The target was an AsnC family transcriptional regulator from Actinomycetes.

Target sequence: MQARMSRWDEQKVLAPVDRCVAPRDLGYPLQAFVTAVVDQHRLEEVIDHLRDIAEVTEVVGISGAADLHIGVVAVDADDLYRVAGLILAVPGIERTTVSVAMRDAIPYRTRPLLERIAGEAG

Starting nanobody, numbered sequentially along the chain: EVQLVESGGGLVQAGGSLRLFCAASGFTFSAFQYAWLRQAPGKRREWVALITRSGRATYAKSVKDRFTISRDNAKNTVSLQMNSLKPEDTAIYFCAKITRDGNELTRSWGQGTQVTVSS

Folding the sequences together gives this model.
């Protein structure tokens, strides 16, 4: 397991919505997830290259058979194929698997935890 | 089978131009995306440019506005026009085919063509 988790330990203070615009409202209605196997000697280089791809919305180090979970958005299927191709072209990425998001069943949220914490005495 | 053959490399002075070609054969050329990658001496391979089936191009920051990728579906070729060449552009340049197989993307590339830019 690579030491990616040390970069993810720092919890950045994010405004809950910071007036974030949903990708579809920017013209990117298609969402997908790319899992990638990465040459561990090149992990930092890979992350730096991925940072330069505007359509990459998040990169998370994961455990298991793959090394990275990469969130992507695209305008349509052809554009998604382009973005996935850019990711595969990043040196150090060995294999990728693309899964198109079909349904956003439970969107990102922390409100239930905030309510739990607010109800509990410190 | 022969899939991708790069050509057009050579020696050129800094500031000069070269045009690389990638000839593809034996398959449905128009169905795929293509990319150019390069590998400088002592360095690992890096991507340079990518072109979609519809012709939309994307470039690495280091070559944007100097290089142009294009495709000719009638001739089964991909080309890379390289202008304002710099010594750091010296590398073996590879043409890559990007294939979707179910959920997995794969890539294959040719043997490369050498570009040497003298200062």
């Amino acid at each position: 397991m690579q030491a990616r988790m040390s970069r993810w330990d720092e919890q950045k203070v994010l405004a809950p919505v910071d007036r974030c615009v949903a990708p579809r409202d920017l013209g990117y209605p298609l969402q997908a997830f790319v899992t990638a196997v990465v040459d561990q000697h090149r992990l930092e280089e890979v992350i730096d290259h991925l940072r330069d791809i505007a359509e990459v919305t998040e990169v998370v180090g994961i455990s298991g058979a793959a090394d990275l979970h990469i969130g992507v958005v695209a305008v349509d299927a052809d554009d998604l194929y382009r973005v996935a191709g850019l990711i595969l072209a990043v040196p150090g990425i060995e294999r990728t698997t693309v899964s198109v998001a079909m349904r956003d069943a439970i969107p990102y949220r922390t409100r239930p935890l905030l309510e739990r914490i607010a109800g509990e005495a410190g | 089978e022969v899939q991708l053959v790069e050509s057009g490399g050579g020696l050129v002075q800094a500031g000069g131009s070269l045009r690389l070609f990638c000839a593809a054969s034996g398959f449905t050329f128009s169905a795929f995306q293509y990319a150019w990658l390069r590998q400088a001496p002592g360095k690992r391979r890096e991507w340079v440019a990518l072109i979609t089936r519809s012709g939309r191009a994307t470039y690495a920051k280091s070559v944007k506005d100097r290089f142009t990728i294009s495709r000719d579906n009638a001739k089964n070729t991909v080309s890379l026009q390289m202008n304002s060449l710099k010594p750091e552009d010296t590398a073996i340049y590879f043409c890559a085919k990007i294939t979707r197989d179910g959920n997995e993307l794969t890539r294959s590339w040719g043997q490369g063509t050498q570009v040497t830019v003298s200062s």

All structures and outcomes were computed rather than measured, with each substitution judged by how a prediction model scored the interface.

Trial 1 introduced L50D in the binder's CDR2, and the modelled interface deteriorated sharply relative to the starting design, which served as the reference. Leu50 had rested against Gly85 and Leu86 in a target helix, whereas the variant could not be placed reliably on the target. Glycine leaves a shallow surface that a nonpolar side chain can cover. An aspartate there would probably give up water without finding a compensating partner.

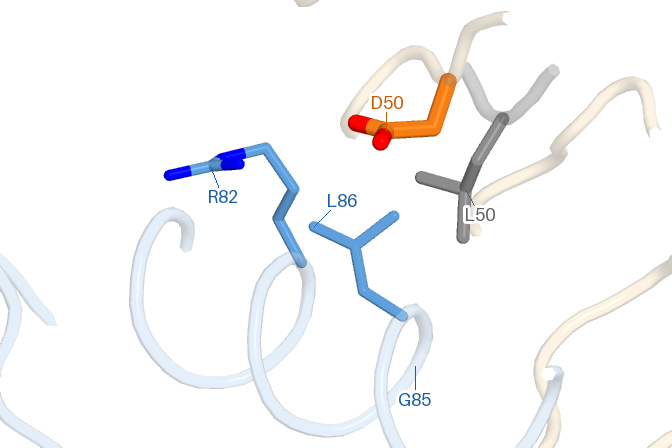
L50D is shown near target Arg82, Gly85 and Leu86, with the old side chain in gray, the new one in orange and the target's residues in blue. Here and below, any dashes link polar atoms that lie close in one sampled model; the text goes by what most predictions agree on, which may be fewer bonds.

Trial 2 combined T52K/T58I in CDR2 and was far inferior by the score. In the reference, binder Thr52 lay against target Arg82, while Thr58 hydrogen-bonded to that arginine and touched target Leu86. The variant's position was too uncertain to show new contacts. Lysine may have been repelled by Arg82, and an isoleucine side chain could not have kept the hydrogen bond, but these effects were not separated.

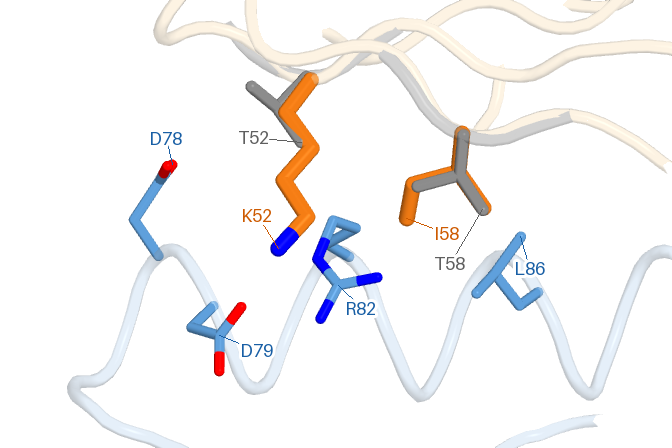
T52K/T58I is shown with target Asp78, Asp79, Arg82 and Leu86, the variant superimposed on the reference pose.

In trial 3, the CDR2 substitution R56Y made the modelled interaction weaker. Binder Arg56 had formed a salt bridge with target Asp79 and leaned on target Arg82 despite their shared positive charge. No dependable arrangement emerged for the tyrosine variant. The result suggested that pairing with an acidic residue was worth more than relief from the nearby like charge, although a poor fit of the ring was also possible.

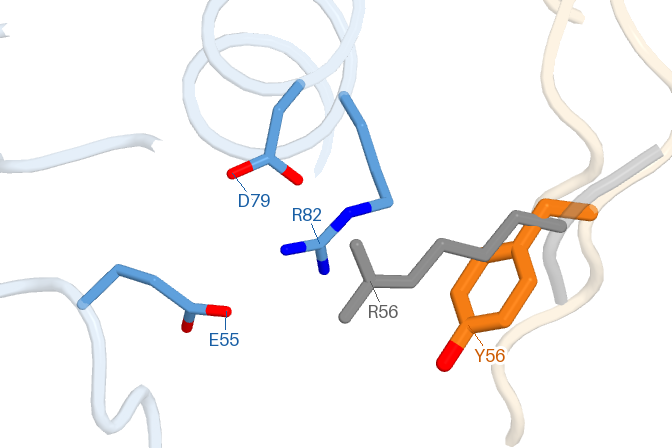
R56Y is shown beside target Glu55, Asp79 and Arg82.

Trial 4 tested T58D/R107K, in CDR2 and CDR3 respectively. The modelled interface was essentially unchanged, and the reference was retained. Binder Asp58 replaced the threonine's hydrogen bond to target Arg82 with a salt bridge and still touched Leu86. Lys107, like the arginine before it, lay against target Leu88 and hydrogen-bonded to the backbone of Leu88 and Ile93, as might be expected of another long, positive donor. The backbone of binder Arg45 also gained a hydrogen bond to target Arg82's distant counterpart in a loop, Arg42. Either both substitutions were nearly neutral or their effects cancelled.

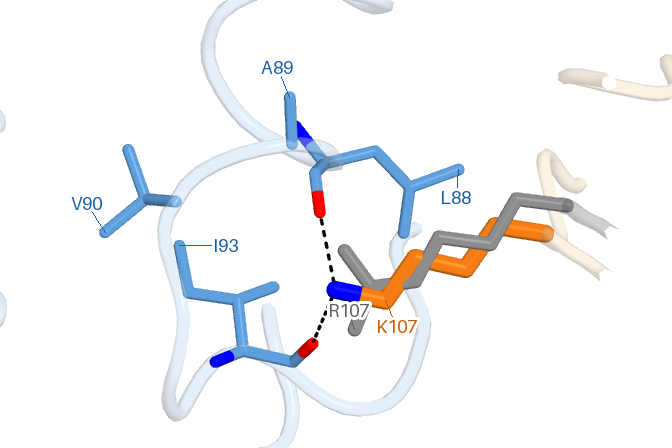
R107K is shown with target Leu88, Ala89, Val90 and Ile93.

The CDR3 pair T99F/N103W, in trial 5, was expected to reduce affinity. Binder Thr99 had only grazed target Tyr81, and Asn103 had made a main-chain hydrogen bond with the backbone of Val98 in a target strand. Such a bond needs no particular side chain, but it does depend on the shape of the loop. Either bulky ring might have disturbed that shape, though the prediction gave no trustworthy placement with which to check.

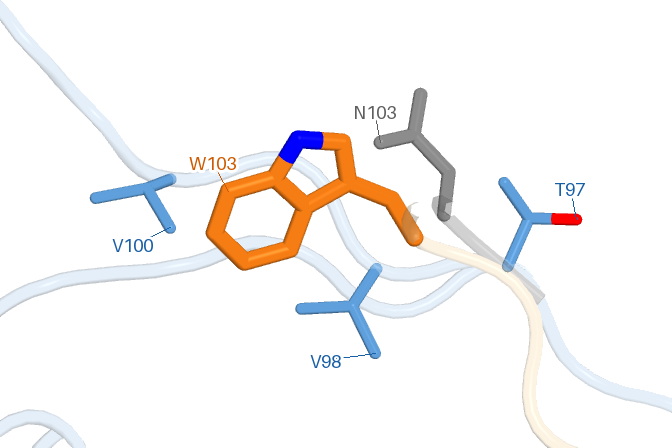
N103W is shown alongside target Thr97, Val98 and Val100.

Trial 6 made the CDR2 substitution L50F, and the modelled interface deteriorated. The contacts of Leu50 with target Gly85 and Leu86 gave way to an uncertain binding arrangement. Phenylalanine preserved the nonpolar character and cost less than aspartate had, but its rigid ring was probably hard to accommodate against the helix. Together, the two variants suggested that this position was sensitive to both polarity and shape.

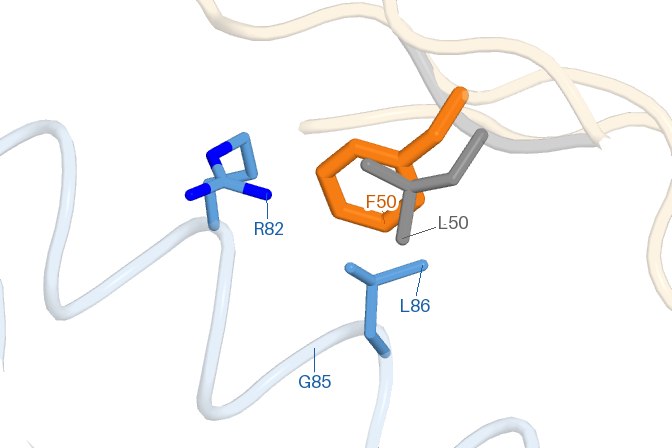
L50F is shown near target Arg82, Gly85 and Leu86.

Trial 7 paired T52S/T58D in CDR2, and the modelled interaction got stronger, making this variant the new reference. The smaller Ser52 kept the contact with target Arg82. Asp58 turned a hydrogen bond to that arginine into a salt bridge while staying against target Leu86, and binder Arg56 gained a salt bridge with target Glu55. A small polar residue and an acid plausibly suited Arg82 better than the lysine and isoleucine of trial 2. Aspartate alone could not be credited, however, since it had brought no net gain alongside R107K.

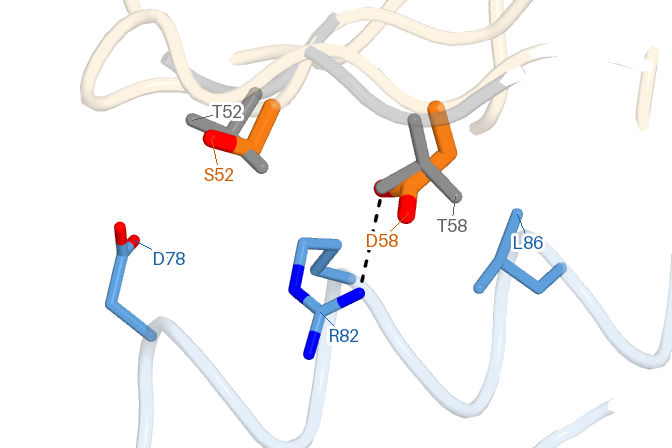
T52S/T58D is shown with target Asp78, Arg82 and Leu86.

Trial 8 added T106Y/R107A in CDR3 and was inferior to the new reference by the score. Position 106 made only glancing contact with target Leu88, whether threonine or tyrosine. Ala107 lost the arginine's hydrogen bonds to the backbone of target Leu88 and Ile93, along with most of its packing on Leu88. Binder Ile98 gained contact with that leucine, evidently without making up the difference. The likeliest cause was that a methyl group could neither reach the target backbone nor donate a hydrogen bond.

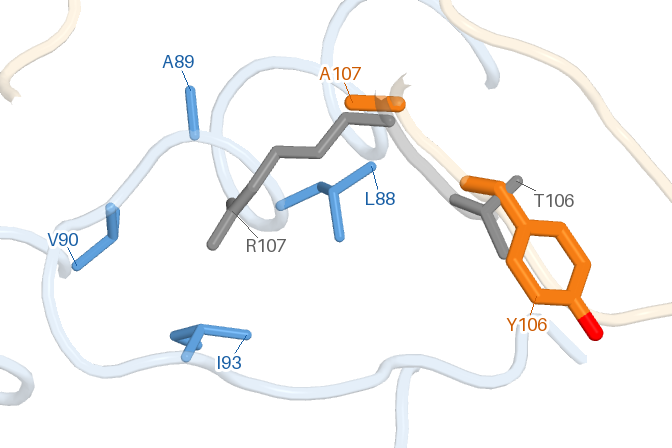
T106Y/R107A is shown beside target Leu88, Ala89, Val90 and Ile93.

In trial 9, D58T/I98F, spanning CDR2 and CDR3, left the modelled interaction about as strong as before and was not carried forward. Thr58 returned to a hydrogen bond with target Arg82 in place of the salt bridge. Phe98 kept the isoleucine's contact with target Gly85 and reached Leu88, but lost a backbone hydrogen bond to Tyr81.

Other CDR2 contacts shifted as well. Binder Leu50 came against target Arg82 as Ser52 left it, and both Ser52 and the backbone of Ser54 hydrogen-bonded to target Asp78. The salt bridges from binder Arg53 to Asp78 and from binder Arg56 to Glu55 disappeared. These gains and losses may have roughly balanced.

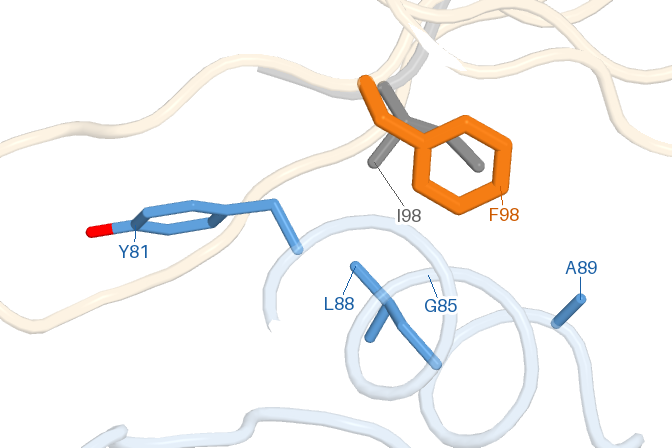
I98F is shown with target Tyr81, Gly85, Leu88 and Ala89.

Trial 10 introduced S54Y/R107I, in CDR2 and CDR3, and was expected to reduce affinity greatly. Binder Ser54 had scarcely reached target Asp78, while Arg107 had bonded to the backbone of target Leu88 and Ile93. The variant found no convincing position on the target. Isoleucine could not have supplied those hydrogen bonds, but neither could alanine in trial 8, so the larger decline may have reflected its branched shape or the added bulk at position 54.

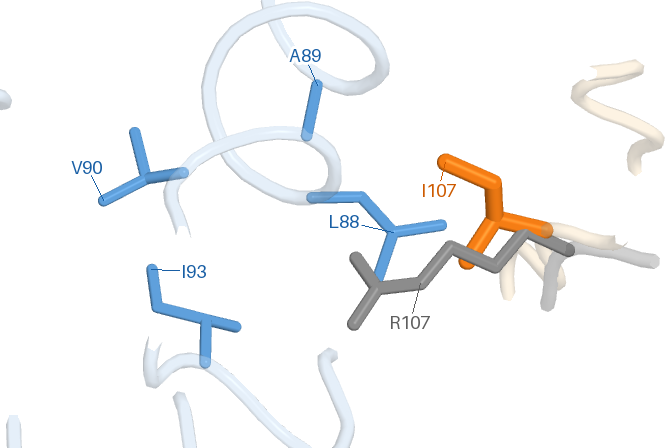
R107I is shown near target Leu88, Ala89, Val90 and Ile93.

With R56K/R107S in trial 11, the modelled interface deteriorated. In CDR2, Lys56 remained against the positive target Arg82 but lacked the arginine's salt bridge to Glu55, apparently keeping the repulsion without the attraction. In CDR3, Ser107 only brushed target Leu88 and made no hydrogen bond to its backbone or that of Ile93. Serine can donate such a bond, but was presumably too short here. A new hydrogen bond from binder Gln33 to the backbone of target Arg82 did not rescue the variant.

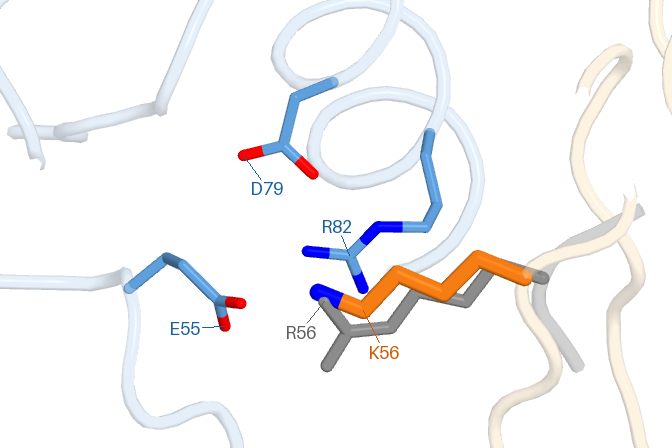
R56K is shown with target Glu55, Asp79 and Arg82.

Trial 12 tested Q33Y/R107S, and the modelled interaction became much weaker. Gln33, in CDR1, had lain against target Tyr81 and hydrogen-bonded to its backbone, so this pair replaced side chains that gripped the target's main chain at separate sites. The new contacts could not be predicted reliably. Because R107S had also been present in the milder decline of trial 11, the comparison suggested, without proving, that tyrosine fitted poorly at position 33.

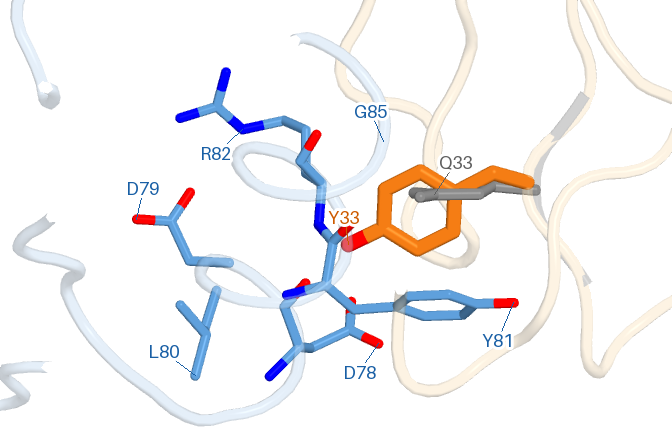
Q33Y is shown with target Asp78, Asp79, Leu80, Tyr81, Arg82 and Gly85, the variant overlaid on the reference pose.

Trial 13 placed I98F/L105Y in CDR3 and was inferior by the score. Phe98 retained the backbone hydrogen bond to target Tyr81 and the contact with Gly85, and added Leu88. Tyr105 kept the leucine's packing against target Tyr81 and Ala84 and its main-chain pairing with Thr96, and also reached target Val98. The contacts therefore did not explain the decline: touching more of the target was no guarantee of a better prediction.

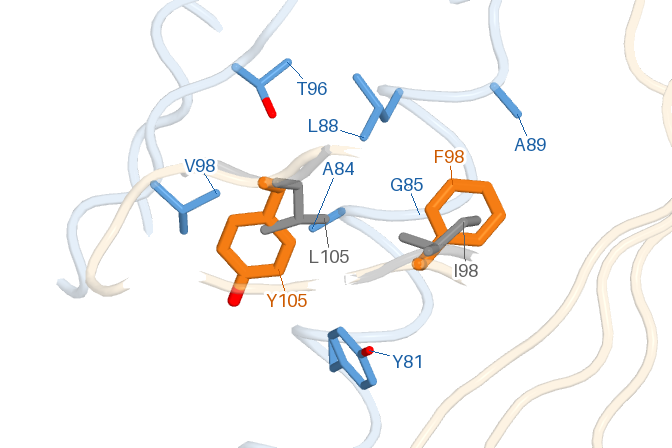
I98F/L105Y is shown among target Tyr81, Ala84, Gly85, Leu88, Ala89, Thr96 and Val98.

Trial 14 made the single CDR1 substitution F32V. The modelled interface improved, and the variant became the reference. Phe32 had made only marginal contact with target Tyr81, and Val32 made no consistent contact with the target. The gain belonged to this substitution, although no new interaction accounted for it. Removing the ring may have helped the loop position the neighbouring Gln33.

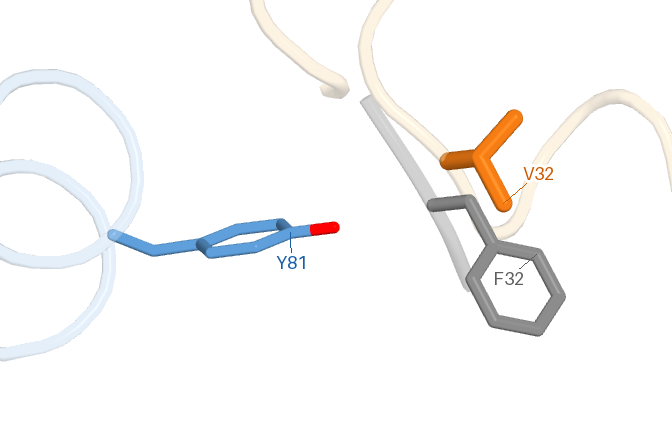
F32V is shown beside target Tyr81.

In trial 15, V32N/T99S, in CDR1 and CDR3, was expected to enhance affinity, and both substitutions were kept. Neither position engaged the target steadily before or after the change, so the contacts offered no explanation. An indirect effect on loop conformation was possible, but it could not be assigned to either residue alone.

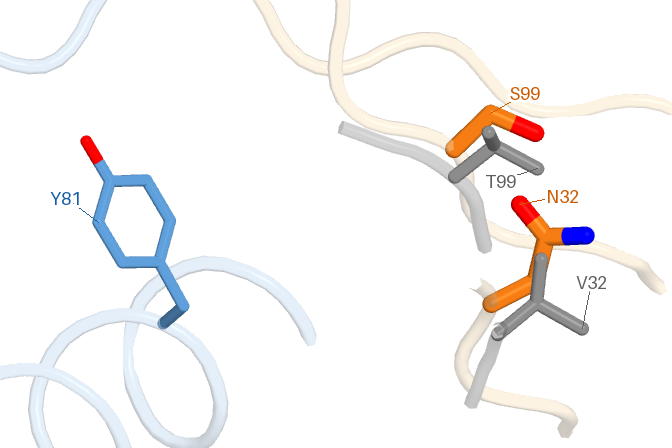
V32N/T99S is shown with target Tyr81.

The best design overall carried F32N/T52S/T58D/T99S. It was far superior to the starting design by the score, although its interface was predicted with only moderate confidence.

Final sequence: EVQLVESGGGLVQAGGSLRLFCAASGFTFSANQYAWLRQAPGKRREWVALISRSGRADYAKSVKDRFTISRDNAKNTVSLQMNSLKPEDTAIYFCAKISRDGNELTRSWGQGTQVTVSS

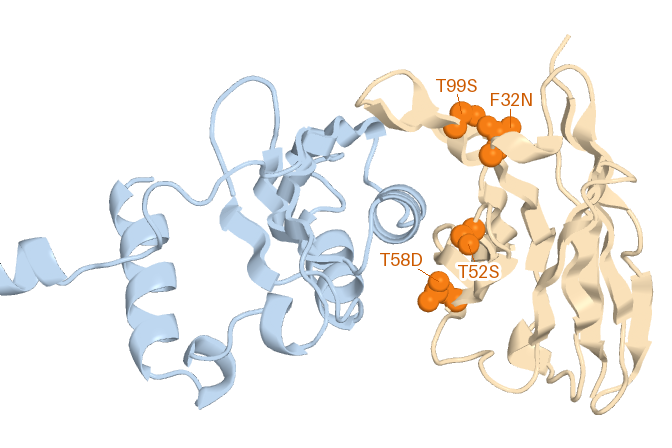
The whole final complex is shown with the target in pale blue, the binder in pale orange and the side chains that differ from the start as orange spheres.

Taken together, the predictions favored a binder that covered the target's helical surface from Tyr81 to Ala89 with aliphatic side chains at Leu50, Ile98 and Leu105, flanked by Trp47 and Arg100. Around this patch, they favored hydrogen bonds to the target backbone: from Gln33 to Tyr81, and from a long, positive side chain at position 107 to Leu88 and Ile93. Arginine filled that role, and lysine appeared to be tolerated. The main chain of binder Asn103 and Leu105 paired with the target strand at Val98 and Thr96.

Near target Arg82, the preferred combination was a small Ser52 and an acidic Asp58, with Arg56 able to reach target Asp79 or Glu55. Binder Arg44, Arg53 and Lys61 formed further salt bridges with target Glu45, Asp78 and Asp52, respectively, although their importance was not tested. Away from direct contact, a residue smaller than phenylalanine was favored at position 32, with Asn32 and Ser99 the best pairing tried. The predictions argued against aspartate or phenylalanine at position 50 and tyrosine at 56. On the less direct evidence of paired substitutions, they also disfavored short or nonpolar residues at 107, lysine at 52 with isoleucine at 58, and most added aromatic bulk in the binding loops.